# A minibinder for a phosphopantetheine attachment site

The target, a phosphopantetheine attachment site from Gammaproteobacteria: MLDAQQVKNEVLDNIIQEVATILSEKSQPITQLESATAFSELSLTSLDLAELISNLEARYEVDPFEELVAITSVVTIDDLAAAYTLGLSGQSEETHDALSEELKAIKNQTR

The starting binder, 89 residues long: SFEERKRELQRFLEFAVLEVLKDRLPIEIVNEAIEEVRKEVKKAESDDLLDIVKIVAEKVAEFIGDEKIADEIVDVMLNHPRVRKLLAQ

Here is the predicted structure of the unmutated complex.
């Protein structure tokens, strides 16, 4: 529960940072970015969103839009954060398993 | 790698389809068109990313039943700097 809240907050911060970066690269005015901000309120095209999502996929190594969330359901920054929080929850189970494998490998090496 | 570029290309194609169709068709049809992108990128046997863009755009246009959509998708794709960089690699 505490970890889920930390994940959500970190994801939200990262999304806001990436949106600001993309807007800056387009020489767009700096706007106040909040979780409730709709992407349609920003000077971003759908392909700018694809760039954002591509960056997030590289960062988190998950694709929540493959099976969990429809891309078309993402309206606000919070919607995108929720999608990745959900995707990371599934990866957390898979990452938990993969982390367990890595921990086992480390134990074997240190023996 | 080509597969990593192809994966990123797929993402941009999904959003190009969304951009072209979102104000013209019901959300359910747009979602189906996005699934067609995913299927057609995976089926594509070309080693040229631009060729893949054109193939997928034509398949989506065929799925929707509007041939003009293919040119619109290609145009949206080629006008984005990140896509141009991806294709130039």
């Amino acid at each position: 529960m505490l970890d889920a809240q930390q994940v959500k907050n970190e994801v939200l911060d990262n999304i806001i940072q990436e949106v600001a970066t993309i807007l800056s690269e387009k020489s767009q005015p700096i706007t106040q970015l909040e979780s409730a901000t709709a992407f349609s309120e920003l000077s971003l095209t759908s392909l700018d969103l694809a760039e954002l999502i591509s960056n997030l996929e590289a960062r988190y190594e998950v694709d929540p839009f493959e099976e969990l969330v429809a891309i078309t359901s993402v309206v606000t920054i919070d919607d995108l954060a929720a999608a990745y929080t959900l995707g990371l929850s599934g990866q957390s189970e898979e990452t938990h398993d993969a982390l367990s494998e890595e921990l086992k490998a480390i134990k074997n090496q240190t023996r | 790698s080509f597969e990593e570029r192809k994966r990123e290309l797929q993402r941009f194609l999904e959003f190009a389809v969304l951009e072209v169709l979102k104000d013209r068709l019901p959300i359910e049809i747009v979602n189906e068109a996005i699934e067609e992108v995913r299927k057609e990128v995976k089926k594509a046997e070309s080693d040229d990313l631009l060729d893949i863009v054109k193939i997928v755009a034509e398949k989506v246009a065929e799925f929707i039943g509007d041939e003009k959509i293919a040119d619109e998708i290609v145009d949206v794709m080629l006008n984005h700097p990140r896509v141009r960089k991806l294709l130039a690699q």

The site centres on a target helix that offers nonpolar Leu47, Leu49, Ala50 and Ile53 among polar Ser46, Ser54 and Asn55 and acidic Asp48, Glu51 and Glu57. The binder lays helix 1 along it, while helix 2 reaches target Phe65 and Thr72. The structures and effects described here are computed predictions, not measurements.

Each mutant is made from, and compared with, the best binder so far, called the template.

## The central helix and its polar rim

The first mutant has isoleucine in place of Arg11 and alanine in place of Val76, and its affinity is predicted to increase. Arg11, on helix 1, forms salt bridges with target Glu57 and Asp63. Isoleucine gives these up, keeps the packing against target Ala50 and Ile53, and adds Ser54. On helix 4, Ala76 largely withdraws from target Leu47, while elsewhere binder Glu19 gains a hydrogen bond to the backbone of target Ser46. A compact hydrophobic residue may suit the patch beneath position 11, although either mutation could be responsible. This mutant becomes the template.

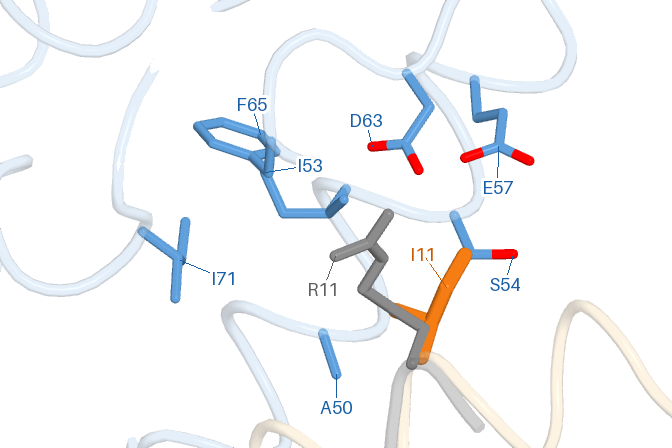
Isoleucine (orange) in place of Arg11 (gray), with target residues in blue, including Ala50, Ile53, Ser54, Glu57 and Asp63. Dashes in these pictures mark polar contacts in a single prediction; the text follows the consensus of the predictions, so the two can differ.

The binder bearing aspartate in place of Glu19, tryptophan in place of Lys22 and lysine in place of Arg82 is expected to stick less well than the template. The shorter Asp19 keeps a hydrogen bond to target Ser46 but loses the one to its backbone, and Trp22, in a loop, finds no lasting partner. Lys82, on helix 5, preserves the salt bridge to target Glu51 but not the hydrogen bond to Asn55. Conserving charge, it seems, is not enough.

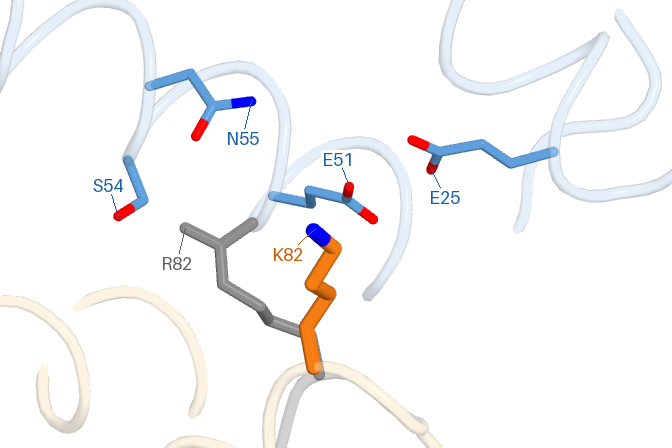
Lysine in place of Arg82, near target Glu51, Ser54 and Asn55.

With tyrosine in place of Phe12 and glutamate in place of Arg82, the modelled binder appears to bind far less tightly. It cannot be placed reliably, so its contacts are unknown. In the template, Phe12 rests on target Leu47, Ala50 and Glu51. An added hydroxyl may fit poorly there, and Glu82 may repel the same Glu51.

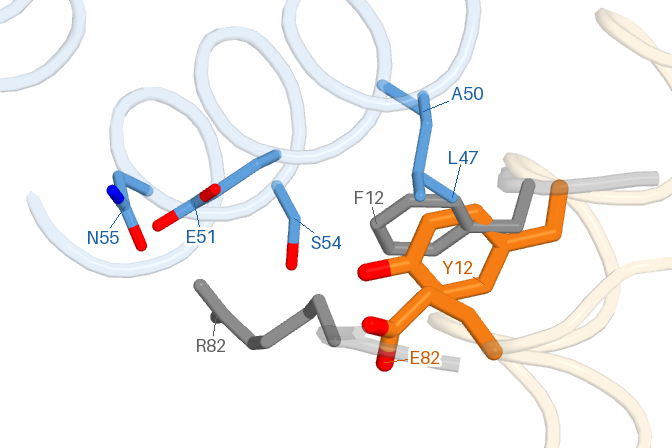
Tyrosine in place of Phe12 and glutamate in place of Arg82, near target Leu47, Ala50, Glu51 and Asn55.

Given leucine in place of Phe12, tyrosine in place of Leu18 and lysine in place of Arg38, predicted affinity falls sharply. Leu12 covers target Leu47 and Ala50 but misses Glu51. Tyr18 settles against target Thr72, which binder Asn31 no longer packs against, and Lys38 retains the hydrogen bond to the backbone of target Phe65. Binder Glu8 and Glu19 lose their bonds to target Ser54 and the Ser46 backbone, respectively, suggesting that helix 1 sits less snugly.

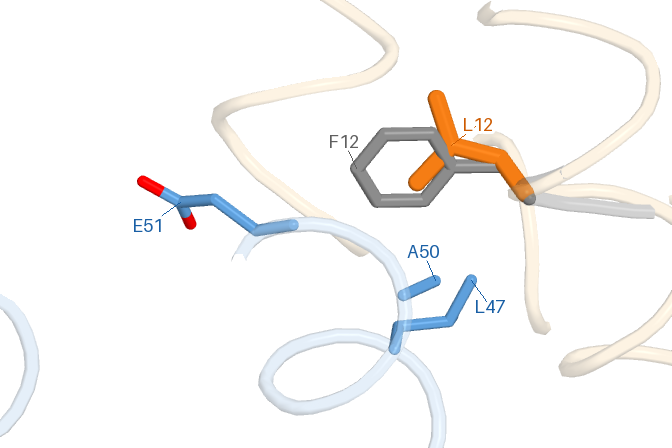
Leucine in place of Phe12, near target Leu47, Ala50 and Glu51.

A mutant carrying asparagine in place of Arg7 and glutamine in place of Glu19 is predicted to hold the target less well than the template. Near the start of helix 1, Asn7 forfeits arginine's salt bridges to target Glu57 and Asp63. Gln19 still bonds to the backbone of target Ser46, but no longer to its side chain. Removing either charge could account for the decline.

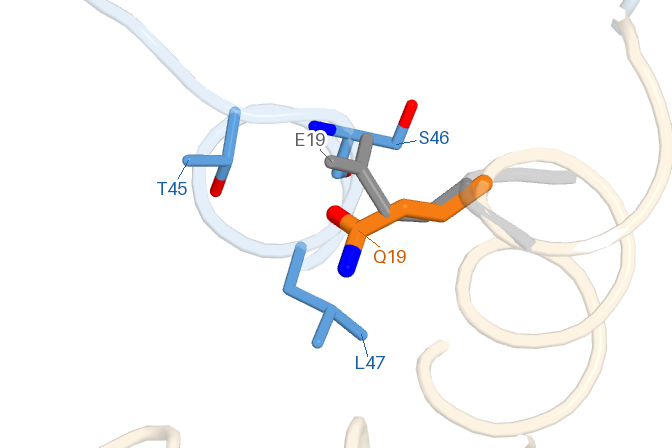
Glutamine in place of Glu19, near target Thr45, Ser46 and Leu47.

## The surface around target Ala50 and Glu51

With leucine in place of Arg7, valine in place of Phe12 and methionine in place of Leu18, computed binding is much weaker. No dependable arrangement of the complex emerges. Leu18 only grazes the target in the template, so the likelier causes are that Leu7 cannot form salt bridges and that Val12 is too small to stand in for a ring.

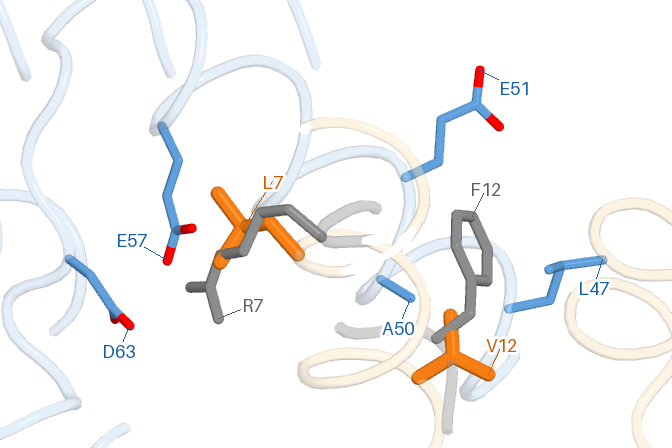
Leucine in place of Arg7 and valine in place of Phe12, near target Leu47, Ala50, Glu51, Glu57 and Asp63.

When the binder takes tyrosine in place of Phe12, aspartate in place of Asn31 and alanine in place of Arg82, affinity is expected to drop steeply. Tyr12 keeps phenylalanine's packing partners, and Asp31 keeps the hydrogen bond to target Thr72. The visible loss is at Ala82, which can bond with neither target Glu51 nor Asn55, though a hidden cost from the other mutations remains possible.

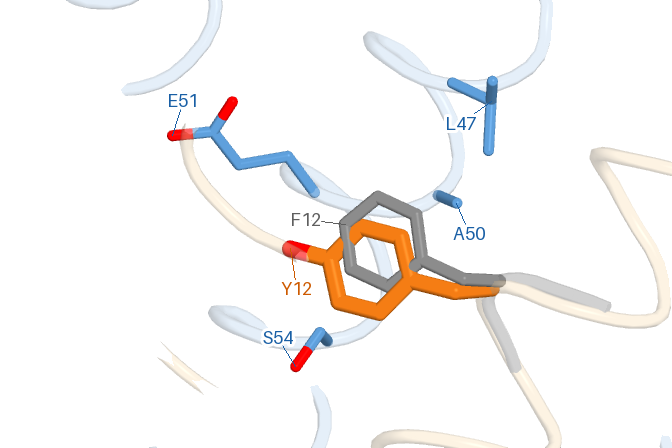
Tyrosine in place of Phe12, near target Leu47, Ala50, Glu51 and Ser54.

The binder bearing asparagine in place of Glu8, leucine in place of Ile27 and histidine in place of Arg82 is predicted to stick far worse than the template. Asn8 keeps the hydrogen bond to target Ser54 without the packing, and Leu27 still leans on target Thr72. His82, shorter than arginine and mostly uncharged, merely brushes target Glu51 and loses Asn55. This again suggests that position 82 needs both reach and positive charge.

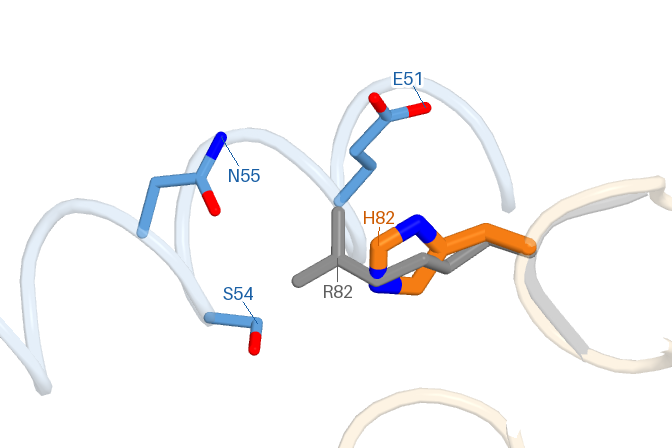
Histidine in place of Arg82, near target Glu51, Ser54 and Asn55.

## The flanking serines of the target

With asparagine in place of Glu8 and arginine in place of Glu19, the modelled binder appears to bind much less tightly. Asn8 again keeps only its hydrogen bond to target Ser54. Arg19 lies against target Ser46 but loses glutamate's hydrogen bonds, plausibly because arginine is a donor where an acceptor is needed.

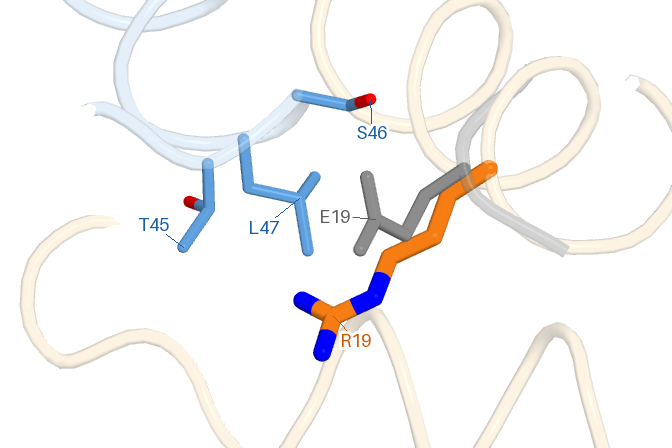
Arginine in place of Glu19, near target Thr45, Ser46 and Leu47.

Given tyrosine in place of Glu8 and, again, arginine in place of Glu19, affinity is predicted to decrease greatly. Tyr8 does the reverse of asparagine, packing against target Ser54 without a hydrogen bond, while Arg19 still makes none to target Ser46. The shared arginine is the simplest explanation, but both mutants also lack Glu8.

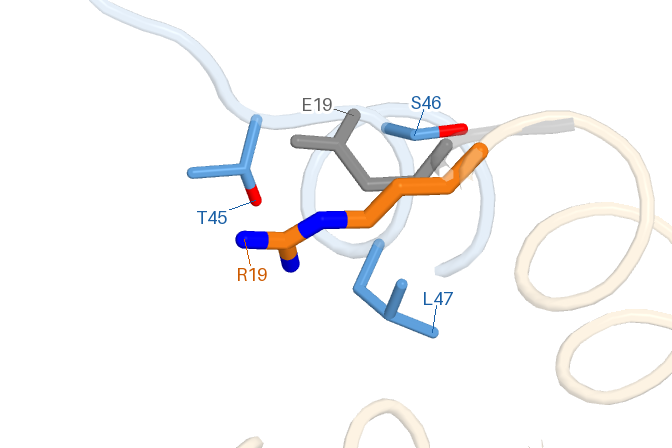
Target Thr45, Ser46 and Leu47 beside arginine in place of binder Glu19.

## The hydrophobic face and the patch around target Ile71

A binder carrying tryptophan in place of Phe12, phenylalanine in place of Arg38 and histidine in place of Arg82 is expected to hold far less well than the template. It docks differently: Trp12 moves to target Phe65 and Ile71, and His82 to target Asp63, Phe65 and Glu66. Phe38 cannot donate arginine's hydrogen bond and has no stable contact. The new contacts apparently do not repay the loss of the original fit.

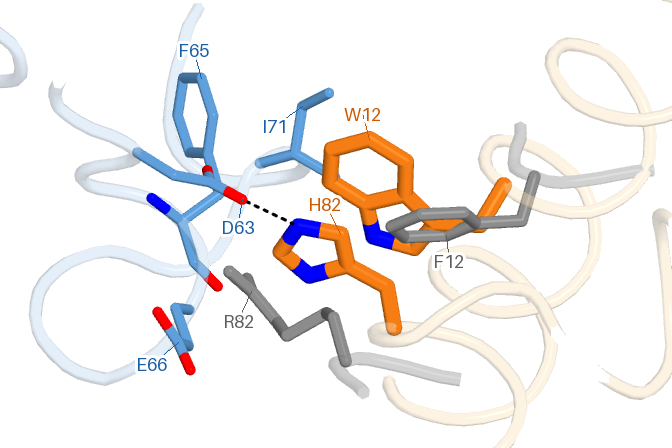
Histidine in place of Arg82 and tryptophan in place of Phe12, with the template overlaid on the mutant's pose, near target Asp63, Phe65, Glu66 and Ile71.

With arginine back in place of Ile11, proline in place of Lys22 and alanine in place of Arg82, computed binding is far looser. Arg11 recovers its salt bridges to target Glu57 and Asp63, but Ala82 retains only packing against target Glu51, and Pro22 makes no persistent contact. Hydrogen bonds from binder Glu8 to target Ser54 and from Glu19 to the target Ser46 side chain disappear, as does Asn31's packing against target Thr72. The restored salt bridges seem unable to offset these losses.

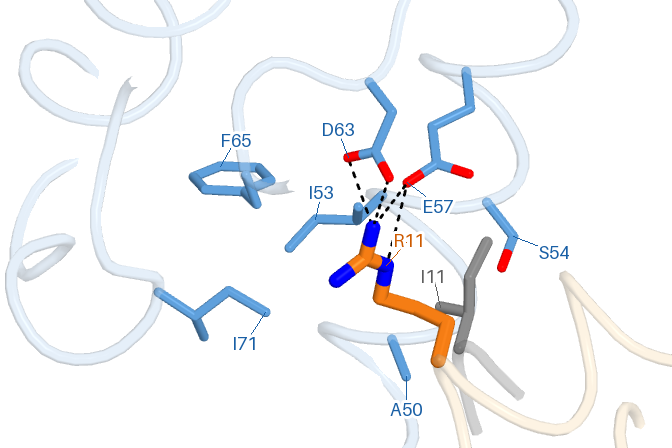
Arginine in place of Ile11, near target Ala50, Ile53, Glu57, Asp63 and Ile71.

When the binder takes histidine in place of Phe12 and valine in place of Ile27, predicted affinity falls a long way. Val27 still meets target Thr72, but His12 keeps only target Ala50. The binder's hydrogen bonds to target Ser54, Asn55 and the Ser46 backbone also go. A smaller, more polar ring may fail to seat the surrounding interface.

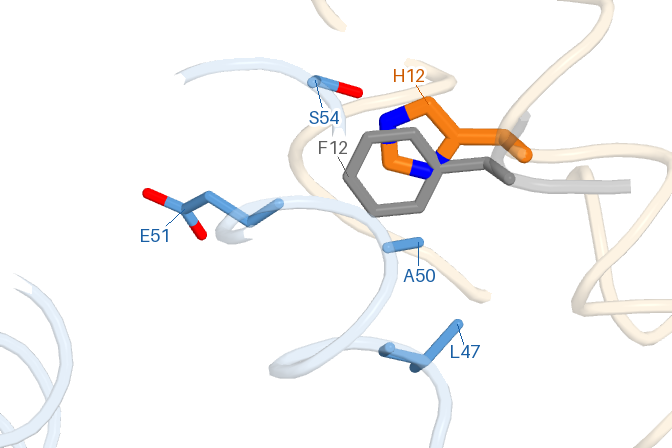
Histidine in place of Phe12, near target Leu47, Ala50, Glu51 and Ser54.

The binder bearing asparagine in place of Phe12, aspartate in place of Glu19 and glutamine in place of Arg38 is predicted to stick much worse than the template. Its position on the target is too uncertain to show why. It may suffer from losing a hydrophobic ring while shortening the side chains that reach target Ser46 and Phe65.

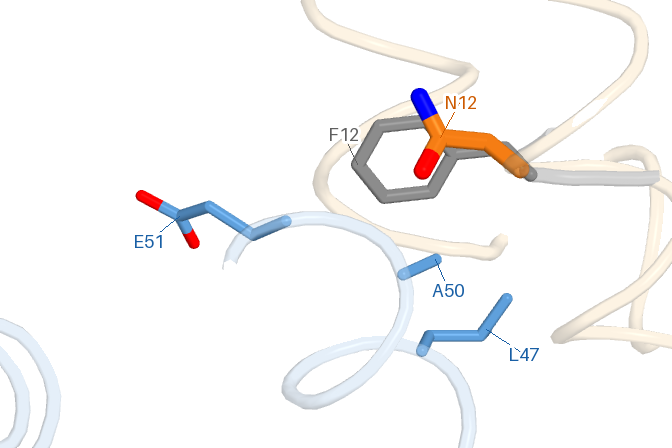
Asparagine in place of Phe12, overlaid on the template's pose, near target Leu47, Ala50 and Glu51.

With methionine in place of Phe15, valine in place of Ile27 and isoleucine in place of Val30, the modelled binder appears to bind more tightly. Met15, on helix 1, keeps phenylalanine's contacts with target Ser46, Leu49, Ala50 and Ile71, but not Ile53. On helix 2, Val27 rests on target Thr72 and Ile30 skims it, as their predecessors do. The contacts do not explain the gain, though flexible methionine might fit more comfortably than a rigid ring. This mutant becomes the template, and its tolerance of Val27 points to His12 as the liability in the earlier pairing.

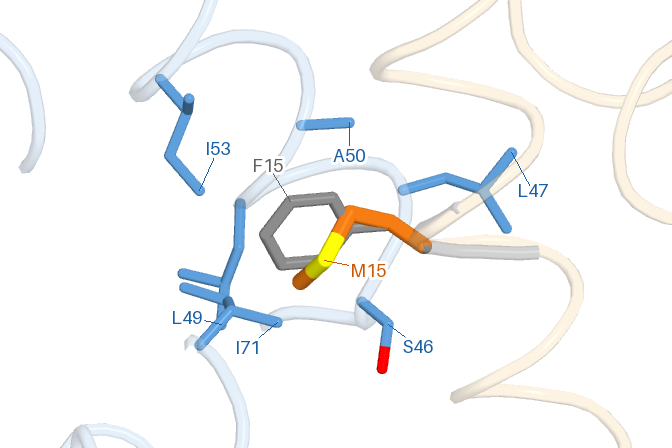
Methionine in place of Phe15, near target Ser46, Leu49, Ala50, Ile53 and Ile71.

Given lysine in place of Ile11, phenylalanine in place of Ile34 and glutamate in place of His80, affinity is expected to decrease sharply. Lys11 trades packing for salt bridges with target Glu57 and Asp63, and Phe34, on helix 2, gains packing against target Ile71. Glu80, in a loop, keeps target Leu47 but loses Glu51 and the hydrogen bond to Asp48, which now pairs with binder Arg82. Binder Glu8 and Ala16 also part from target Ser54 and Leu47, respectively. Both the lost packing and an acid placed among acids may contribute.

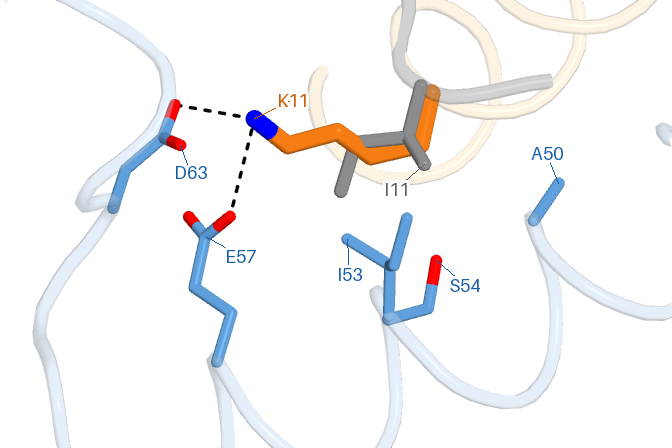
Lysine in place of Ile11, near target Ala50, Ile53, Ser54, Glu57 and Asp63.

## The interface as a whole

The best design carries forward Ile11, Met15, Val27, Ile30 and Ala76. Its interface is modelled with confidence, and it is predicted to bind far better than the starting binder.

Its sequence: SFEERKRELQIFLEMAVLEVLKDRLPVEIINEAIEEVRKEVKKAESDDLLDIVKIVAEKVAEFIGDEKIADEIVDAMLNHPRVRKLLAQ

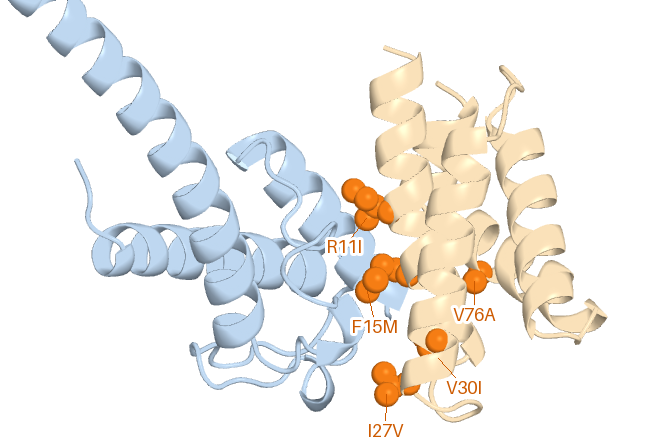
The final complex, with the target pale blue, the binder pale orange and the side chains that differ from the start as orange spheres.

No mutation is tested alone, so the preference at each position is an inference. The predictions favor a hydrophobic stripe on binder helix 1, made of Ile11, Phe12, Met15 and Ala16, over target Leu47, Leu49, Ala50, Ile53 and Ile71. Around it they favor polar residues with the right reach: Glu8 and Glu19 for target Ser54 and Ser46, Arg7 for target Glu57 and Asp63, His80 for target Asp48, and Arg82 for target Glu51 and Asn55. On helix 2, aliphatic Val27 and polar Asn31 meet target Thr72, and Arg38 donates a hydrogen bond to the backbone of target Phe65.

The predictions disfavor replacing binder Phe12, even with another aromatic residue, and shortening, neutralizing or reversing the charge of Glu19 or Arg82. They also argue against an acid at position 80, and against exchanging hydrophobic packing for salt bridges at position 11.